How does a small protein hold on to a surface crowded with carboxylates, where the hydrophobic side chains lie among charged and polar neighbours? That is the problem posed by this site, mostly β-strands with a few loops, on a lipocalin family protein from Pedobacter. The binder is a helical minibinder of 79 residues. Every structure and outcome here is computed, and no affinity has been measured.

Target, possibly one domain of the protein: MMKKFTLFILIVAIFTITGCKKDQENDKENPNTIVARWIASSILEITYKNGKEIRRDNDTQNNLMVEFKSDGTGTSQRDDESANFTYTLKDGKLIFKTEGEFDEYKIKSLTNSELELYQEESETEDGMDYKYIVEIKLKKQ

Starting binder, the first running best: DDPARQLSADERFYLWFLPSRERRLILEFVREFGAEALRRVQARPNGGDPRQRSSRRLYRRFRRRFLPEEEVARARAAQ

Co-folded model of the target and the binder:
């Protein structure tokens, strides 16, 4: 049975903050961690078609909560529903895993109180080039 | 809500990370036409690699086919 690279990524995630030592040195005095409960303040999606913005949706009236636990598991909640997930974080890449899917975000910023997730994806369909951007800004609870 | 119960756990999970308007539009489509209709709109023509059937790609293809660029242009002009 072929597994995605999840198992390998989980093992490596804790060792990669030093891949480029110059980027994150000042965080060591007050290490910033995603292990916390986070409330989304905005969910932004943008779509480009052949380089032209054709869609923008900035939702600041959501009630999404995401909790990351130190054991690599987490929960999300929106409205009165919740779901469990596992995650890995390596080289600023956050990968969510649920029952059969993976989704990857980059940590665009992380402070003691704020987290910004970023995703960009491109695909071509019927000769048209599409680009999708997602930004989720969250505040620590 | 009956529409969300037609979706798999993975489909529901990624629906939560969408802006509220998109989440509502997808659920309204599922209420009207069913989740299998949503999946057919988003399916690859030749069956495709299972690894390419992520829920986020499904919702992106739904948006392209049911939220044409004319709708976006009209919404932008109304600002």
């Amino acid at each position: 049975m072929m597994k995605k690279f999840t198992l390998f990524i989980l093992i490596v995630a804790i060792f990669t903050i030093t891949g480029c030592k110059k980027d994150q040195e000042n965080d060591k005095e007050n290490p910033n961690t995603i292990v916390a409960r986070w409330i989304a303040s905005s969910i932004l999606e943008i779509t480009y078609k052949n380089g032209k913005e054709i869609r923008r949706d900035n939702d600041t009236q959501n009630n999404l909560m995401v909790e990351f636990k130190s054991d690599g598991t987490g929960t999300s909640q929106r409205d009165d529903e919740s779901a469990n997930f596992t995650y890995t974080l390596k080289d600023g890449k956050l990968i969510f895993k649920t029952e059969g899917e993976f989704d990857e975000y980059k940590i665009k910023s992380l402070t003691n109180s704020e987290l910004e997730l970023y995703q960009e994806e491109s695909e071509t369909e019927d000769g048209m080039d599409y680009k999708y951007i997602v930004e989720i800004k969250l505040k620590k609870q | 809500d009956d529409p969300a119960r037609q979706l798999s756990a993975d489909e529901r999970f990624y629906l939560w990370f969408l802006p509220s308007r998109e989440r509502r539009l997808i659920l309204e489509f599922v209420r009207e036409f069913g989740a299998e209709a949503l999946r057919r709109v988003q399916a690859r023509p030749n069956g495709g690699d299972p690894r390419q059937r992520s829920s986020r790609r499904l919702y992106r293809r739904f948006r392209r086919r049911f939220l044409p660029e004319e709708e976006v242009a009209r919404a932008r002009a109304a600002q």

Replacements are always in the binder, and the residues they contact belong to the target.

Trial 1 is L18A+S20V. The backbone of binder L18, in a loop, hydrogen-bonds to target R78, and S20, in helix 2, hydrogen-bonds to D59 and R78. This variant is predicted to bind far less tightly than the running best, and yields no reliable complex. Valine has no hydroxyl to continue serine's side-chain bonding, a plausible cause, though L18A may contribute.

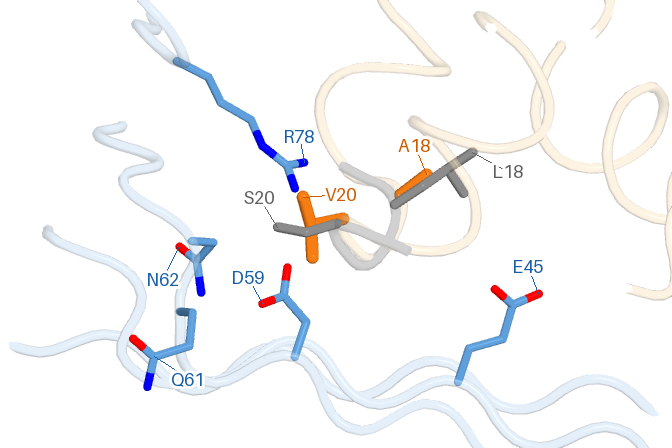
S20V and L18A near target D59 and R78, with old side chains gray, new ones orange and target residues blue. Dashes in these pictures mark polar contacts in a single prediction; the discussion ignores those that don't recur across predictions.

Trial 2 is A4R+D10Y+R44A. Loop residues A4 and R44 have no lasting contacts, while D10, in helix 1, hydrogen-bonds to target T98 and the backbone of E99 and G100. The prediction is a much worse binder, whose placement is uncertain. Tyrosine may be unable to reproduce aspartate's short-range bonds to that loop, but the replacements are not separated.

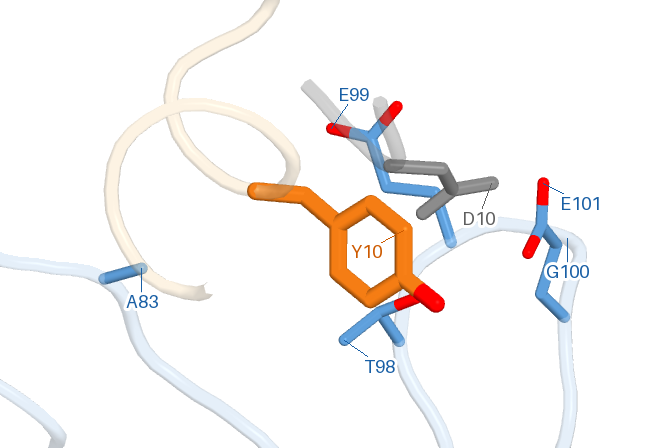
D10Y, laid onto the earlier design's pose, beside target T98, E99, G100 and E101.

For trial 3, consider D10F+Y14F+R64L. D10 holds the target loop, Y14 in helix 1 rests against E101 and D103, and R64 in helix 4 pairs with E123 and E125 and contacts Y130 and Y132. Predicted binding is about unchanged. F10 lies against E101, F14 only grazes D103, and L64 leaves the interface. The binder shifts, bringing its R57, L58 and R61 into new contacts that may offset the losses. The starting design stays.

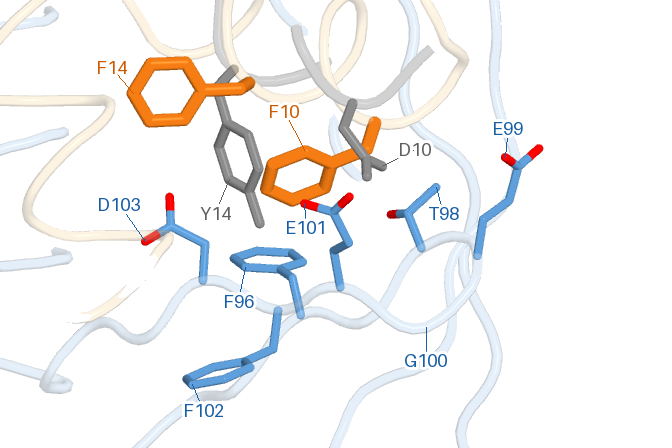
D10F and Y14F with target residues including T98, E101 and D103.

Trial 4 puts Y59F on the binder, removing a hydroxyl from a helix 4 residue with no persistent target contact. Predicted binding is up, and this becomes the running best. F59 also stays off the target, though binder D10 now packs against G100. The contacts do not really explain the gain.

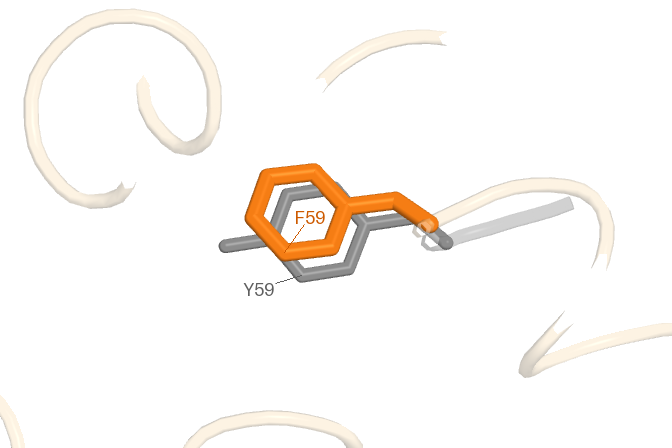
Y59F, with no target residue close enough to be drawn.

Trial 5 is D10F+W16L+R60N. Besides D10's loop bonds, this alters W16 in helix 1, which covers target S76, R78 and E81 to A83, and R60 in helix 4, which contacts Q119, E121 and Y132. The variant is expected to bind far less tightly, and no dependable pose emerges. Removing polar bonds at several separate sites may be too much at once.

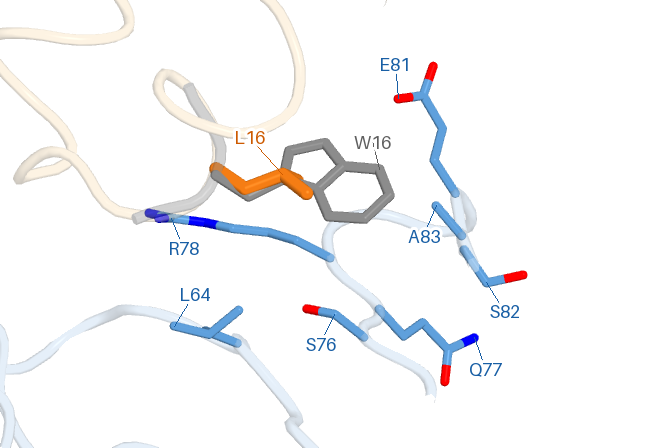
W16L, laid onto the earlier design's pose, near target S76, R78 and E81.

Trial 6 is R44A+R57N+R64N. Binder R44 brushes target T124 and E125, R57 in helix 4 pairs with E121, and R64 pairs with E123 and E125. The model suggests a worse binder. A44 has no contact and N57 hardly reaches the target. N64 hydrogen-bonds to target R55 and Y132 but forms no salt bridge. Stripping positive charge from opposite an acidic patch is the likely cost.

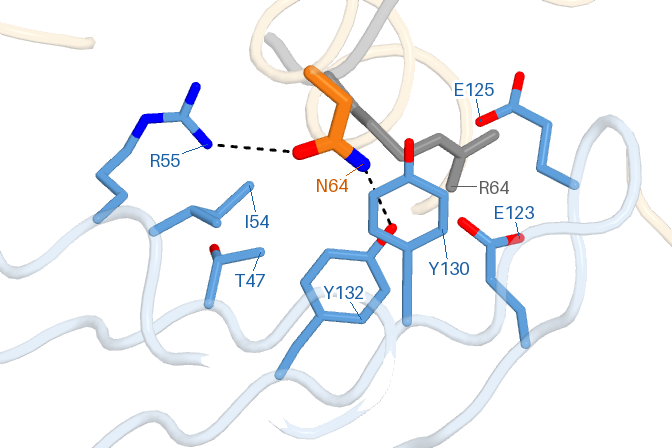
R64N among target R55, E123, E125, Y130 and Y132.

For trial 7, consider D10E+R57K, which keeps the charges of both the aspartate bonded to the target loop and the arginine paired with E121. The pair worsens predicted binding. E10 loses the hydrogen bonds but remains near the like-charged E101, and K57 only skims E121. Side-chain length and shape apparently matter beyond charge.

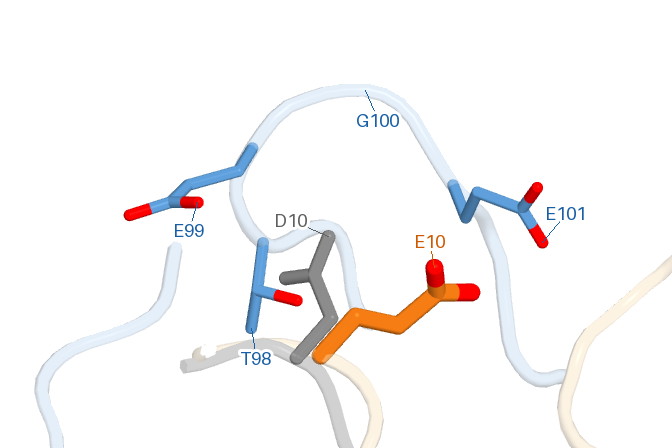
D10E beside target T98, E99, G100 and E101.

Trial 8 puts F13L+E22A+E69K on the binder. F13 in helix 1 lies against target S76, F85 and T98, E22 in helix 2 pairs with R55, and loop residue E69 grazes R55. Computed binding is down. L13 retains only T98, A22 loses the salt bridge, and K69 makes no regular contact. Lost aromatic packing against F85 could be responsible, as could the lost ion pair.

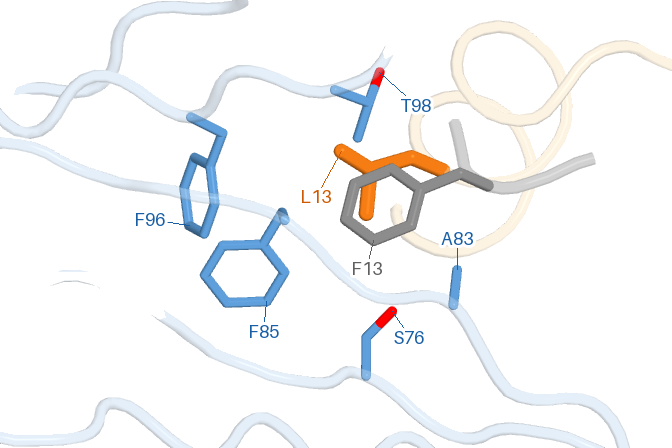
F13L with target S76, F85, F96 and T98.

Trial 9 is R23N+S55H+R56T. Binder R23 in helix 2 pairs with target D79. In helix 4, S55 hydrogen-bonds to E101 and R56 bridges D103 and E121. The variant is predicted to bind far less tightly than the running best, with no trustworthy placement. Short, neutral replacements cannot keep the arginines' salt bridges, and histidine may crowd serine's place.

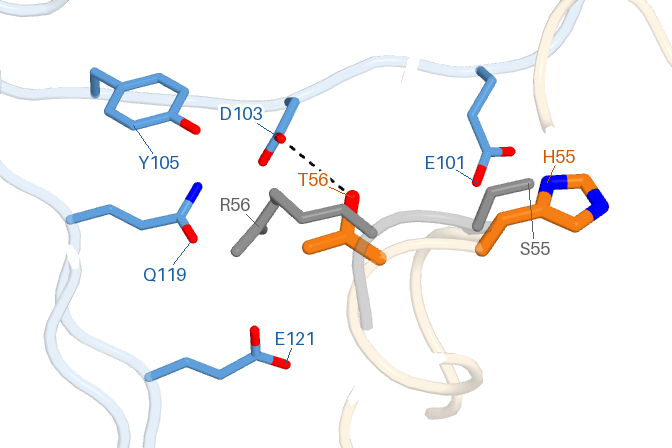
R56T and S55H near target E101, D103 and E121.

Trial 10 is A4R+W16Q+L38M. A4 and the helix 3 residue L38 make no sustained contact, while W16 covers the target around S76 and R78. This is computed to be a better binder and becomes the running best. R4 forms salt bridges with target D80 and E81, and binder R12 also engages E81. Q16 hydrogen-bonds to S76 and the E81 backbone and keeps the backbone bond to R78, while M38 stays clear. Polar partners seem to suit this polar patch, though no single replacement can be credited. A4R was also present in trial 2, so it does not guarantee a gain.

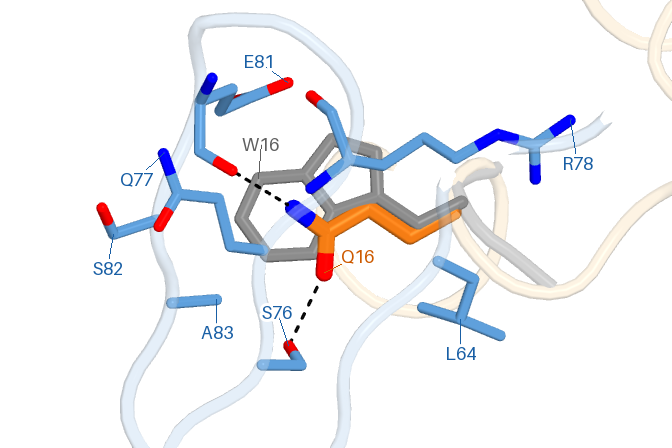
W16Q with target S76, Q77, R78 and E81.

For trial 11, consider R60M+R64K. R60 contacts target Q119, E121 and Y132, and R64 bridges E123 and E125 beside Y130 and Y132. The pair leaves predicted binding about where it is and is not carried forward. M60 still packs against E121 and Y132, and K64 keeps its salt bridges. Long side chains that preserve packing at 60 and charge at 64 may be enough.

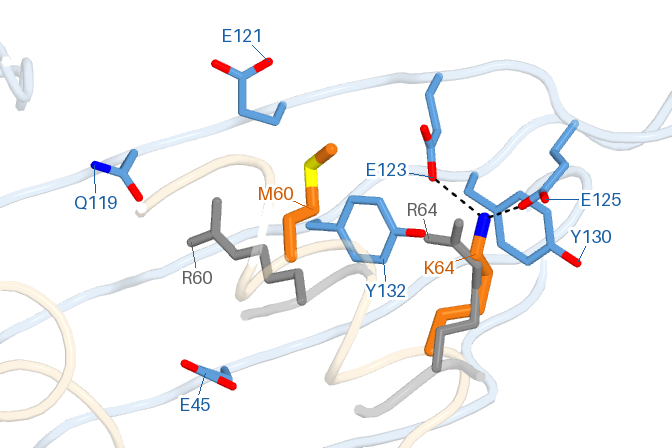
R64K and R60M facing target E121, E123, E125, Y130 and Y132.

Trial 12 puts Y14H+Q42F on the binder. Y14 rests against target E101 and D103, and Q42 in helix 3 is off the interface. Predicted binding is up, and both replacements enter the running best. H14 hydrogen-bonds to D103, while F42 makes no stable contact. An imidazole is a reasonable partner for a carboxylate, but an indirect contribution from F42 cannot be excluded.

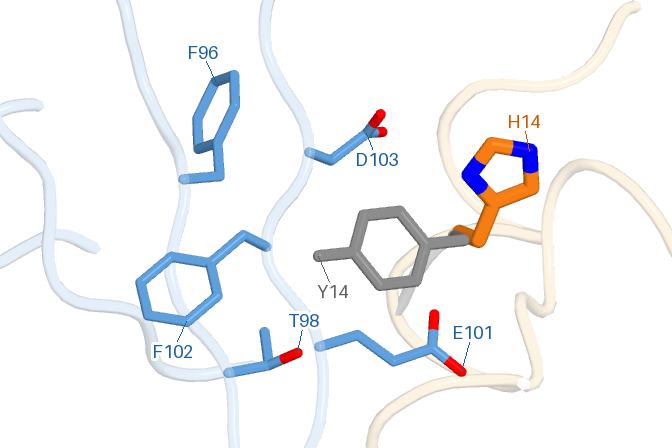
Y14H near target E101, F102 and D103.

Trial 13 is E22K, reversing a binder charge that now sits close to the like-charged target E45. The variant is expected to bind less tightly than the running best. K22 does form a salt bridge with E45, but helix 1 loses contacts, including the bond from H14 to D103. A local gain may be outweighed by a small disturbance elsewhere.

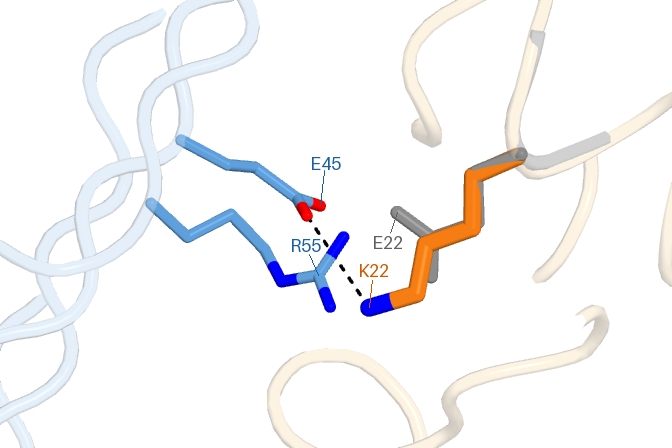
E22K with target E45 and R55.

Trial 14 is D10F+R64L, replacing the residues bonded to the target's T98 to G100 and to its E123 and E125. The prediction is a worse binder. F10 packs against E101 and F102, and L64 against Y130 and Y132, without the former polar bonds. The same replacements were tolerated in trial 3, with Y14F and a shifted pose, so their cost seems to depend on context.

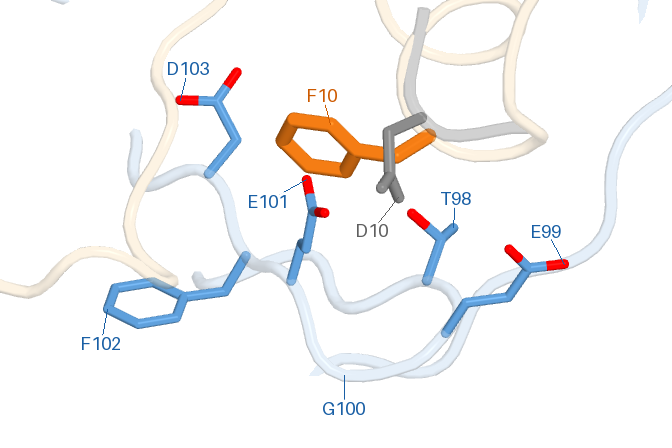
D10F beside the target stretch from T98 to D103.

For trial 15, consider A9I+R56K+R64Y. A9 in helix 1 touches target E99, R56 binds D103, Q119 and E121, and R64 bridges E123 and E125. The combination lowers predicted binding. I9 and K56 keep much the same partners, but Y64 only packs against Y130 and Y132, and binder H14 and R57 lose polar bonds. The missing charge at 64 is one possible cause.

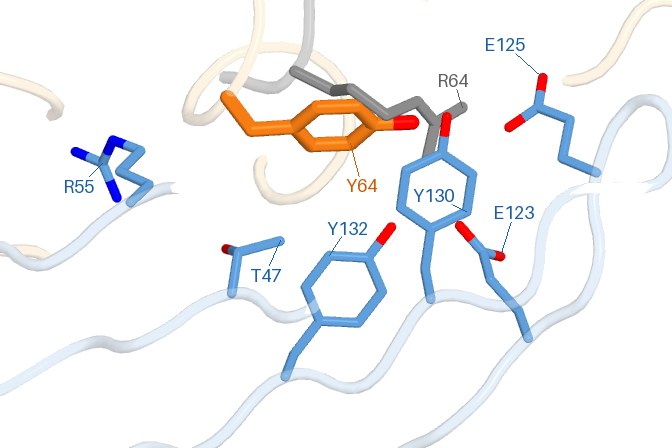
R64Y among target E123, E125, Y130 and Y132.

Trial 16 puts R56Y on the binder, replacing only the arginine that bridges target D103 and E121 and hydrogen-bonds to Q119. Modelled binding is down. Y56 keeps a hydrogen bond to Q119 and packs against Q119 and E121, but the salt bridges are gone. Packing appears to be a poor substitute for a cation between these carboxylates.

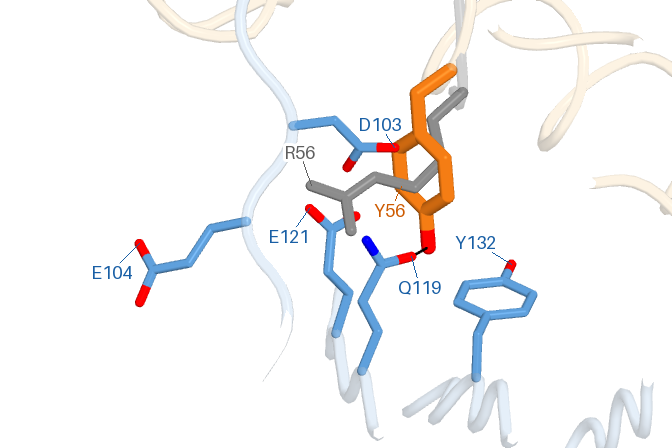
R56Y with target D103, Q119 and E121.

Trial 17 is R56L+R64Q, removing the arginines paired with target D103 and E121 and with E123 and E125. The variant is predicted to bind less tightly. L56 scarcely reaches the target, and Q64 hydrogen-bonds to Y130 and Y132 instead of pairing with the glutamates. Neutralizing this face of helix 4 probably accounts for the drop.

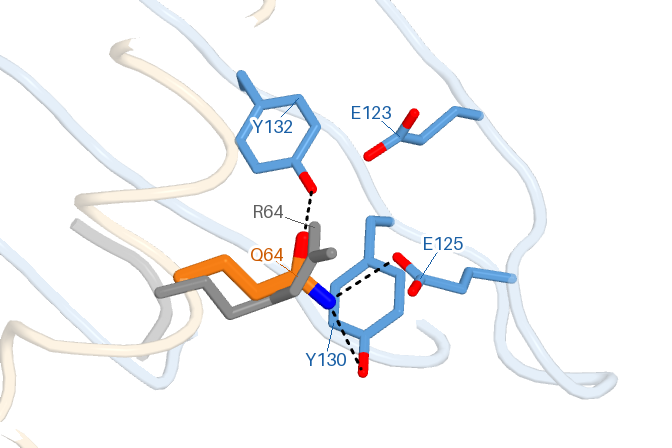
R64Q near target E123, E125, Y130 and Y132.

Trial 18 is L18I+E69M. L18 bonds through its backbone to target R78, and E69 now pairs with K49 and touches I54. The change is computed to be about neutral and is not kept. I18 preserves the backbone bond, as a similar side chain might, while M69 loses its contacts. The ion pair with K49 appears dispensable here.

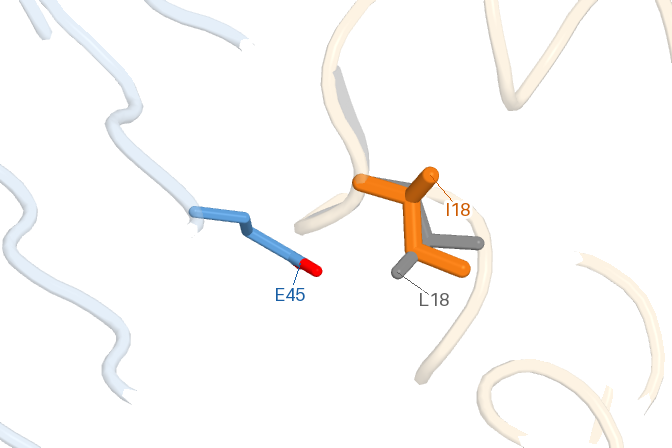
L18I with target E45.

The best design overall comes from trial 12 and carries A4R+Y14H+W16Q+L38M+Q42F+Y59F. It is predicted to bind far better than the starting design, with a confidently modelled interface.

Final binder: DDPRRQLSADERFHLQFLPSRERRLILEFVREFGAEAMRRVFARPNGGDPRQRSSRRLFRRFRRRFLPEEEVARARAAQ

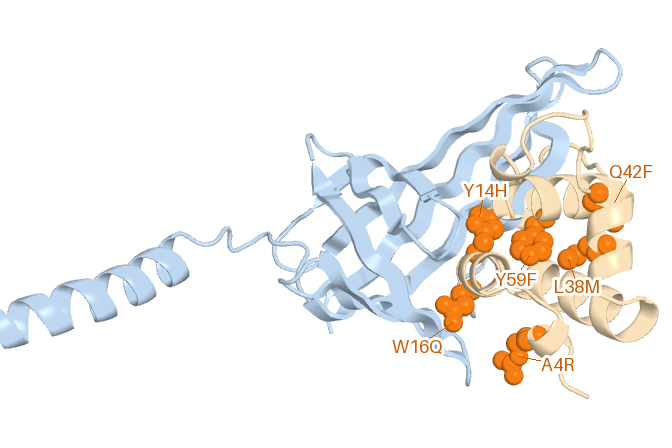
The whole final complex, with the target pale blue, the binder pale orange and side chains that differ from the start as orange spheres.

The predictions favor a binder that presents positive charge along helix 4. Arginine at 56, between target D103 and E121, has the most direct support. Arginine is also retained at 57, facing E121. Position 64 suits arginine or lysine opposite E123 and E125, and position 60 a long side chain against Y132, with methionine tolerated.

At the other end of the site, the favored design has R4 reaching target D80 and E81, Q16 bonding to S76, and H14 bonding to D103, although each arrived with other replacements. It keeps a short aspartate at 10 for the T98 to G100 stretch and serine at 20 for D59 and R78. Binder F13 and F17, the latter never varied, supply aromatic packing against target F85, F96, L64, V66 and I136.

The predictions generally disfavor trading the helix 4 salt bridges for neutral packing, lengthening or enlarging D10, and removing several polar anchors at once. They also caution against adding positive charge by rule: E22K gains a salt bridge on this acidic target and still lowers predicted binding.